# Substitutions in a minibinder against an ArsR/SmtB family transcription factor

The surface covered by this 92-residue minibinder was mostly helical, bordered by loops and a patch of strand. It belonged to a metalloregulator of the ArsR/SmtB transcription factor family from Cyanobacteriota. Every structure and binding outcome here came from computation rather than experiment.

Target sequence: MPVASHILIAGGFHALSDPIRISVIELLRQRELCVCDLCNALEISQSKLSFHLKTLKEANLVTARQEGRWIYYSLNICQFQALEQYLAEFHLNSLPLFPRSFCE

Starting binder sequence: MSPYDIIDEFDRMMIEAGVSRRDREILIRFLRRFLAEPARDPNLMRAHQAFLQRIYEAGFDDSLVPPLERLERLLRRIFRPDPNFFRSYRPQ

The predicted pose of the binder on its target:
Amino acid sequence: MPVASHILIAGGFHALSDPIRISVIELLRQRELCVCDLCNALEISQSKLSFHLKTLKEANLVTARQEGRWIYYSLNICQFQALEQYLAEFHLNSLPLFPRSFCE
Amino acid sequence: MSPYDIIDEFDRMMIEAGVSRRDREILIRFLRRFLAEPARDPNLMRAHQAFLQRIYEAGFDDSLVPPLERLERLLRRIFRPDPNFFRSYRPQ
């Protein structure tokens, strides 16, 4: 796996490790939202939200679409699938067939 | 409150937050551009989003959140007669 891919994977998990950013992701599951919609729903400032959105965008978890001066955010499902696949490869590649109780 | 008063207040907020002189000069230029936006955009939310976008495209990090939040609160008080300043719009 190339180093650039590791950077994007690590960035994805870093971006997910914040409750505000999880809340943003949960809101975006339903539809594309602008910064105003997110600020209102999360009851946080535009200034604070903008840096959380920057972190999510740099991790490739969201994409931004500009319409006039409005910026709308939506989930990048491909990146979520990449993170899921990364974790699954550890499980699938070397899994002896265990009862679940050993890992729980 | 004049644009000069807003700029002076933001500079003070940034000094209190430990922002370097070089960075303050850059950020004040962005604020001047925002305050000089043509003929009061009916939705100042859009202009404020563009201001924040310029800041993070320039590579500034979240250490600026405290002075930016203080500025945002100041702007809300000044433009309080415009109830749509930070409200979202939904398509009709």

Each design made one substitution in the parent sequence, meaning the best binder up to that point, and was compared with it.

## R46S

Binder Arg46, in helix 3, had no assignable contacts because the starting design could not be placed reliably on the target. R46S was predicted to enhance affinity and was carried forward. Ser46 lay against target Arg69 and Trp70, so removing a long, positive side chain probably relieved crowding or repulsion beside the target's arginine.

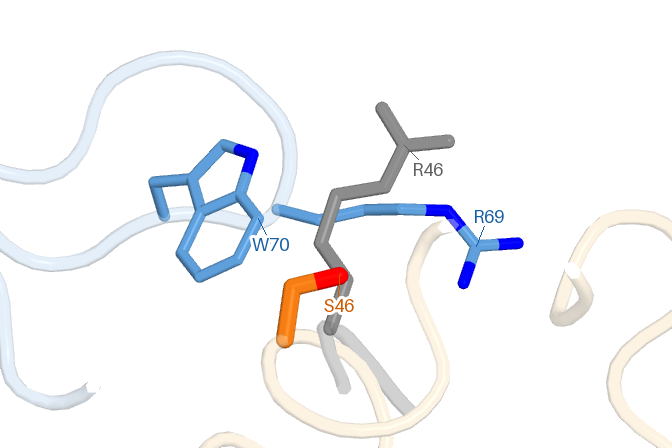
R46S with target Arg69 and Trp70, showing the old side chain in gray, the new one in orange and target residues in blue. Here and below, any dashes link polar atoms that lie close in one sampled model; the text follows the consensus of the predictions, so the two can differ.

## L68E

Binder Leu68, in helix 4, hydrogen-bonded through its backbone to target Ser47. Against the parent sequence, L68E was computed to be far worse. No dependable binding mode remained, possibly because a charge had entered a place better suited to nonpolar packing.

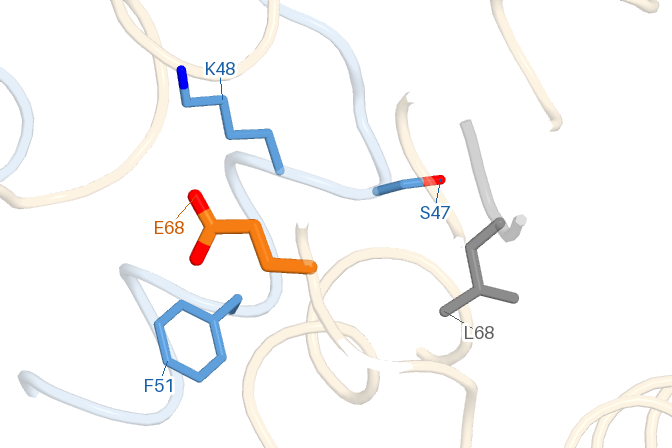
L68E overlaid on the parent's pose, with target Ser47, Lys48 and Phe51.

## Q53W

Binder Gln53, in helix 3, only grazed target Lys57, Ile71 and Tyr73. With Q53W, modelled binding appeared diminished. The tryptophan rested on target Lys57 and Ile71, and binder Pro91 reached target Trp70, but binder Asn43 and Met45 lost their respective contacts with target Trp70 and Cys39. The bulky ring may have displaced the start of the helix.

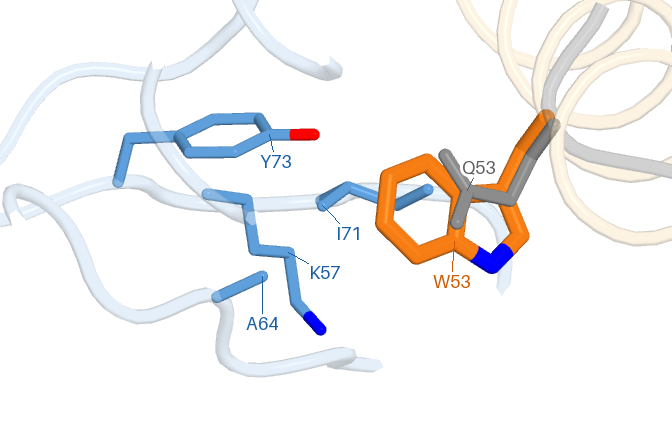
Q53W with target Lys57, Ala64, Ile71 and Tyr73.

## H48Y

Binder His48, in helix 3, lay against target Gln46 and hydrogen-bonded to it. Tyrosine was substituted, and the predicted outcome was an improvement, so H48Y joined the parent sequence. Tyr48 kept the packing and formed a hydrogen bond to target Ser47 instead. Its larger ring may have filled the space better, so the gain need not have come from that bond.

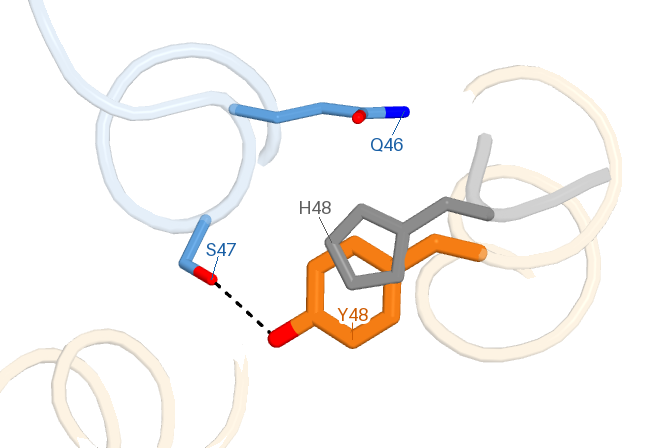
H48Y with target Gln46 and Ser47.

## Y56T

Binder Tyr56, late in helix 3, leaned on target Lys54. Y56T seemed to help predicted binding and was kept. Thr56 touched both Phe51 and Lys54 of the target, and the backbone of binder Phe60 gained a hydrogen bond to that lysine. Binder Gln49 traded its hydrogen bond to target Gln46 for one to the backbone of target Arg69, and also met target Ile71. A less bulky residue probably let the helix settle more closely.

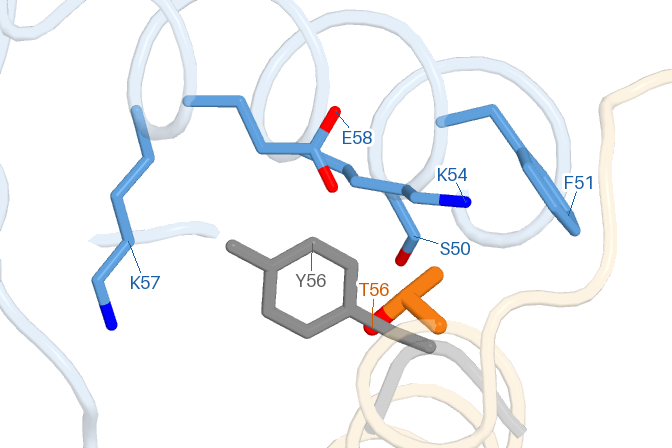
Y56T with target Ser50, Phe51, Lys54, Lys57 and Glu58.

## A50H

Binder Ala50, in helix 3, made no consistent contact with the target. With A50H, the modelled complex stayed about as strong as before, and alanine was retained. His50 touched target Ile71 and hydrogen-bonded to the backbone of target Arg69, while binder Gln49 lost its bond to that backbone. One interaction apparently just replaced another.

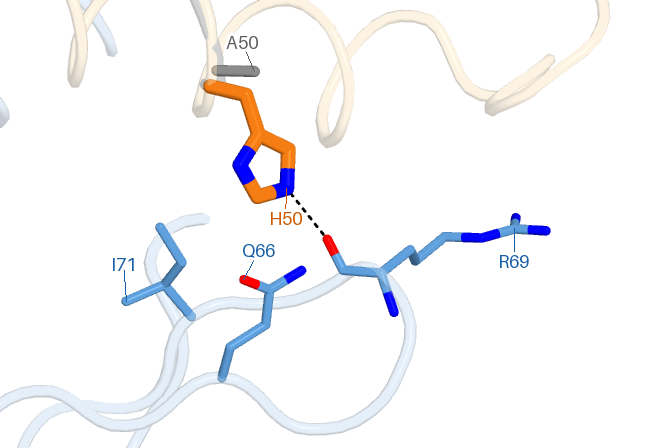
A50H with target Gln66, Arg69 and Ile71.

## L52K

Binder Leu52, in helix 3, sat against target Gln46, Ser47 and Ser50. L52K was predicted to reduce affinity sharply, and the design had no reliable placement. Those target residues were polar but uncharged, so a lysine buried among them would probably have shed water without gaining a countercharge.

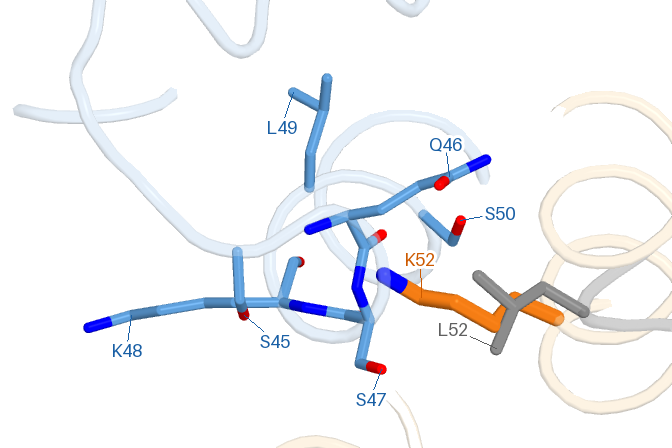
L52K overlaid on the parent's pose, with target Ser45 through Ser50.

## T56M

Binder Thr56 contacted target Phe51 and Lys54. Relative to the parent sequence, T56M was computed to be better and was adopted. Met56 kept both contacts and added target Ser50, which binder Leu52 released. Binder Gln49 left target Arg69 and Ile71 to hydrogen-bond with target Gln46 and Ser50. A nonpolar side chain likely suited the phenyl ring and the lysine's hydrocarbon stem better than threonine's hydroxyl had.

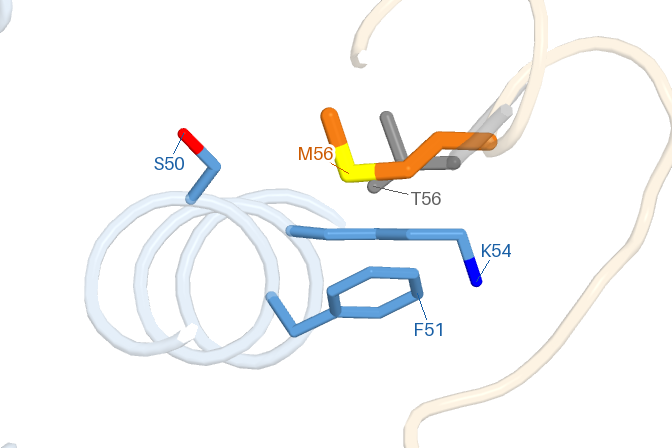
T56M with target Ser50, Phe51 and Lys54.

## D62W

Binder Asp62, in helix 4, rested against target Phe51. In the presence of D62W, predicted binding appeared greatly diminished. No convincing complex formed, although an aromatic pair might have seemed a natural match. Losing the carboxylate could have been responsible, with the added bulk perhaps contributing.

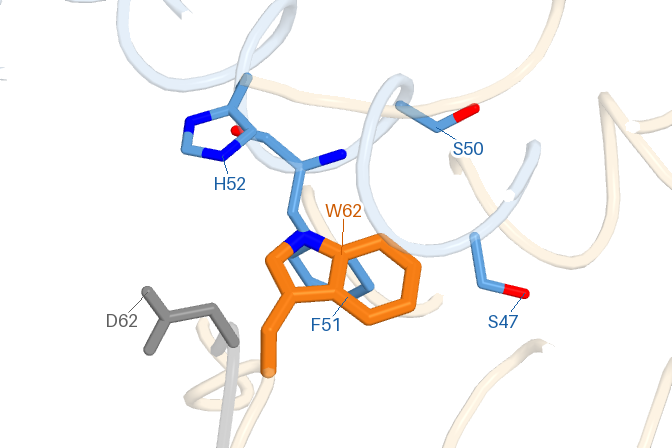
D62W overlaid on the parent's pose, with target Ser47, Ser50, Phe51 and His52.

## D62A

The same binder aspartate beside target Phe51 was shortened to alanine. The computed outcome was a steep decline, again without a settled binding mode. Since small and large replacements fared alike, the acidic group probably mattered, though contact with a phenylalanine did not explain why.

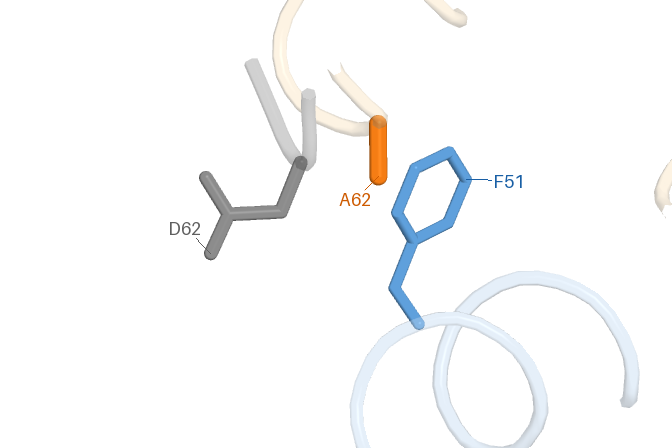
D62A overlaid on the parent's pose, with target Phe51.

## Y48S

Binder Tyr48 lay on target Gln46 and hydrogen-bonded to target Ser47. Y48S seemed to hurt predicted binding badly, leaving the binder's position uncertain. Serine kept a hydroxyl but lacked the ring, suggesting that this site depended on aromatic bulk.

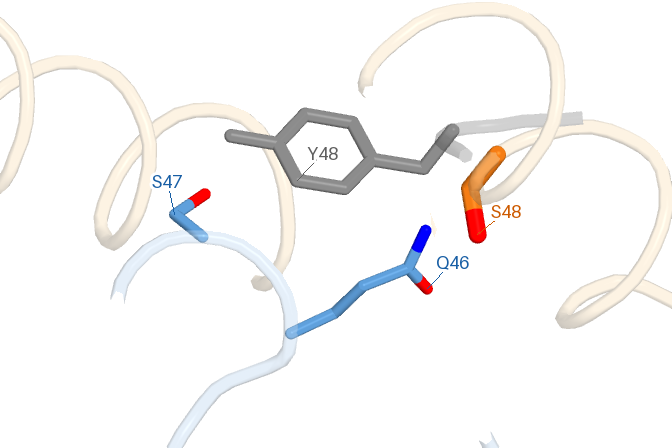
Y48S with target Gln46 and Ser47.

## E72L

Binder Glu72, in helix 4, nestled against target Ser45 and Gln46, hydrogen-bonding to the target backbone at Gln46 and Ser47 and to that serine's side chain. Owing to E72L, the modelled complex weakened severely and lost its defined arrangement. The carboxylate had probably capped exposed backbone amides at the start of a target helix, which leucine could not do.

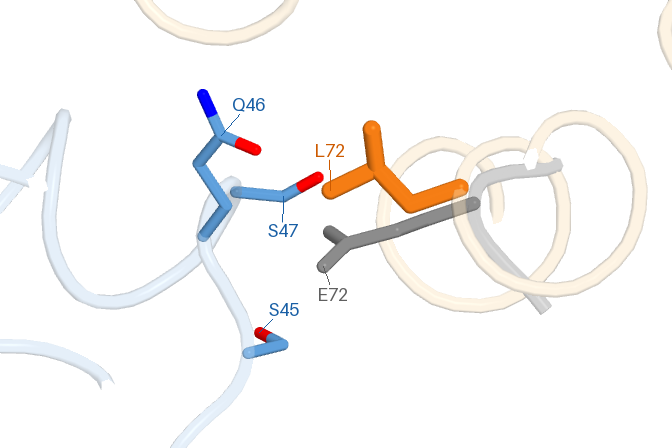
E72L overlaid on the parent's pose, with target Ser45, Gln46 and Ser47.

## Y48F

This substitution removed the hydroxyl linking binder Tyr48 to target Ser47 and kept the ring that lay on target Gln46. Y48F was predicted to be roughly affinity-neutral, and tyrosine stayed. Phe48 only brushed those two residues. Taken with Y48S, this implied that the ring mattered more than the hydrogen bond, though such light contacts did not show why.

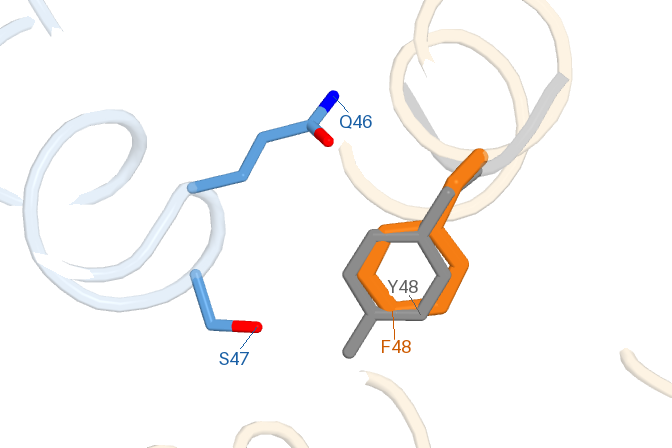
Y48F with target Gln46 and Ser47.

## Q49H

Binder Gln49, in helix 3, touched target Val35 and hydrogen-bonded to target Gln46 and Ser50. Compared with the parent sequence, Q49H was computed to be worse. His49 lay on target Ile71 instead, and the backbone of binder Leu68 gained a hydrogen bond to target Ser47. The rigid imidazole apparently could not bridge two polar partners as the flexible glutamine had.

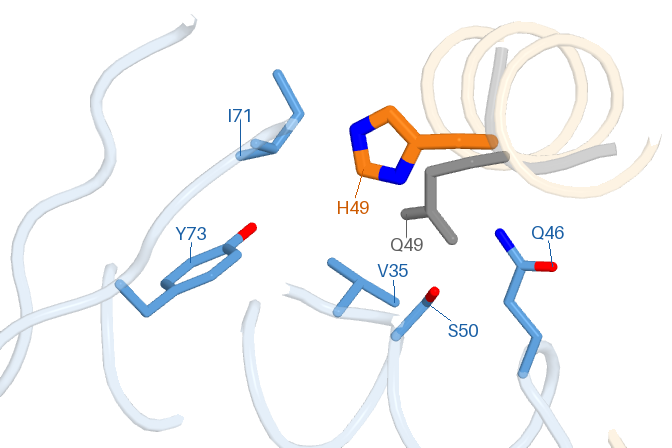
Q49H with target Val35, Gln46, Ser50, Ile71 and Tyr73.

## D62E

Binder Asp62, in contact with target Phe51, was lengthened by one methylene. With D62E, modelled binding appeared essentially unaffected, and aspartate was retained. Glu62 kept the same contact, supporting the inference that charge mattered here more than exact length.

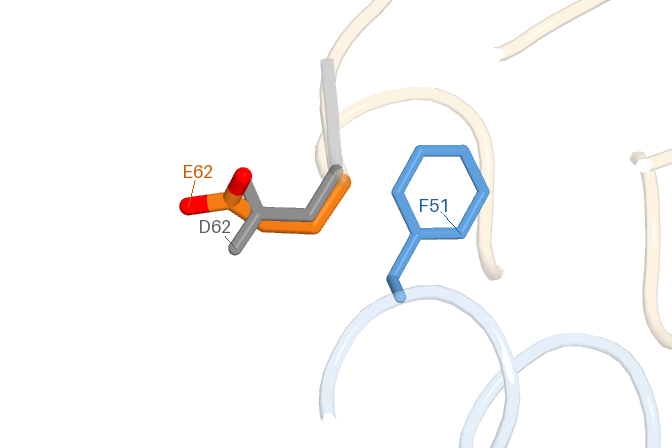
D62E with target Phe51.

## E69Q

Binder Glu69, in helix 4, touched and hydrogen-bonded to target Ser45. Its acid became an amide, and the predicted outcome was a large decline, with no trustworthy placement. Glutamine preserved the size, so the charge was probably important, perhaps for a stronger hydrogen bond or for attraction to nearby target Lys48.

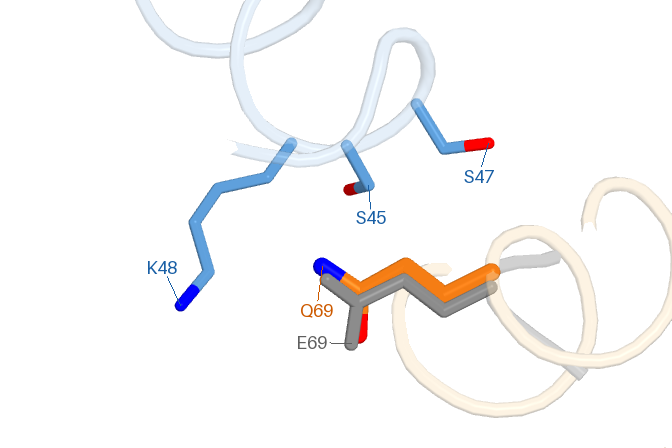
E69Q overlaid on the parent's pose, with target Ser45, Ser47 and Lys48.

## M56V

Binder Met56 lay across target Ser50, Phe51 and Lys54. M56V seemed to do little to predicted binding, and methionine stayed. Val56 kept those partners, binder Leu52 regained target Ser50, and the backbones of binder Phe60 and Leu68 hydrogen-bonded to target Lys54 and Ser47, respectively. Because valine resembled threonine in shape yet matched methionine, nonpolar character likely counted for more than reach.

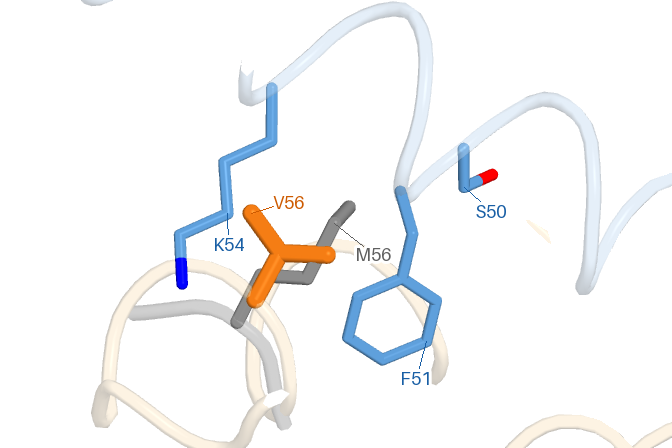
M56V with target Ser50, Phe51 and Lys54.

## R46S/H48Y/Y56M

The best design overall carried R46S/H48Y/Y56M. It had a confidently modelled interface and was predicted to bind far better than the starting design.

Final binder sequence: MSPYDIIDEFDRMMIEAGVSRRDREILIRFLRRFLAEPARDPNLMSAYQAFLQRIMEAGFDDSLVPPLERLERLLRRIFRPDPNFFRSYRPQ

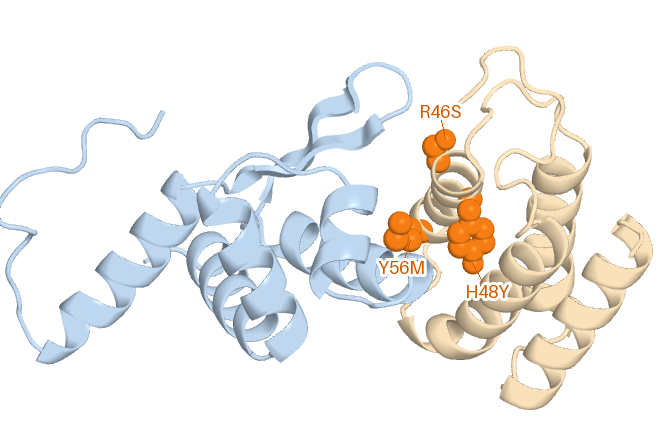
The whole final complex, with the target in pale blue, the binder in pale orange and the R46S/H48Y/Y56M side chains as orange spheres.

The predictions favored a binder whose helices 3 and 4 covered the target from Ser45 to Lys54. On binder helix 4, they favored acids: Glu72 against the backbone of target Gln46 and Ser47, Glu69 at target Ser45, and aspartate or glutamate at position 62. Binder Val65 and Leu68 supplied nonpolar contact with target Phe51.

On binder helix 3, they favored a small serine at 46 beside target Arg69 and Trp70, tyrosine or phenylalanine at 48, a hydrogen-bonding glutamine at 49, leucine at 52, and methionine or valine at 56. They argued against neutralizing any of the three acids, placing a charge at binder Leu52 or Leu68, or removing the ring at 48. Arginine at binder position 46, histidine at 49 and large aromatics at 53 or 56 were also disfavored.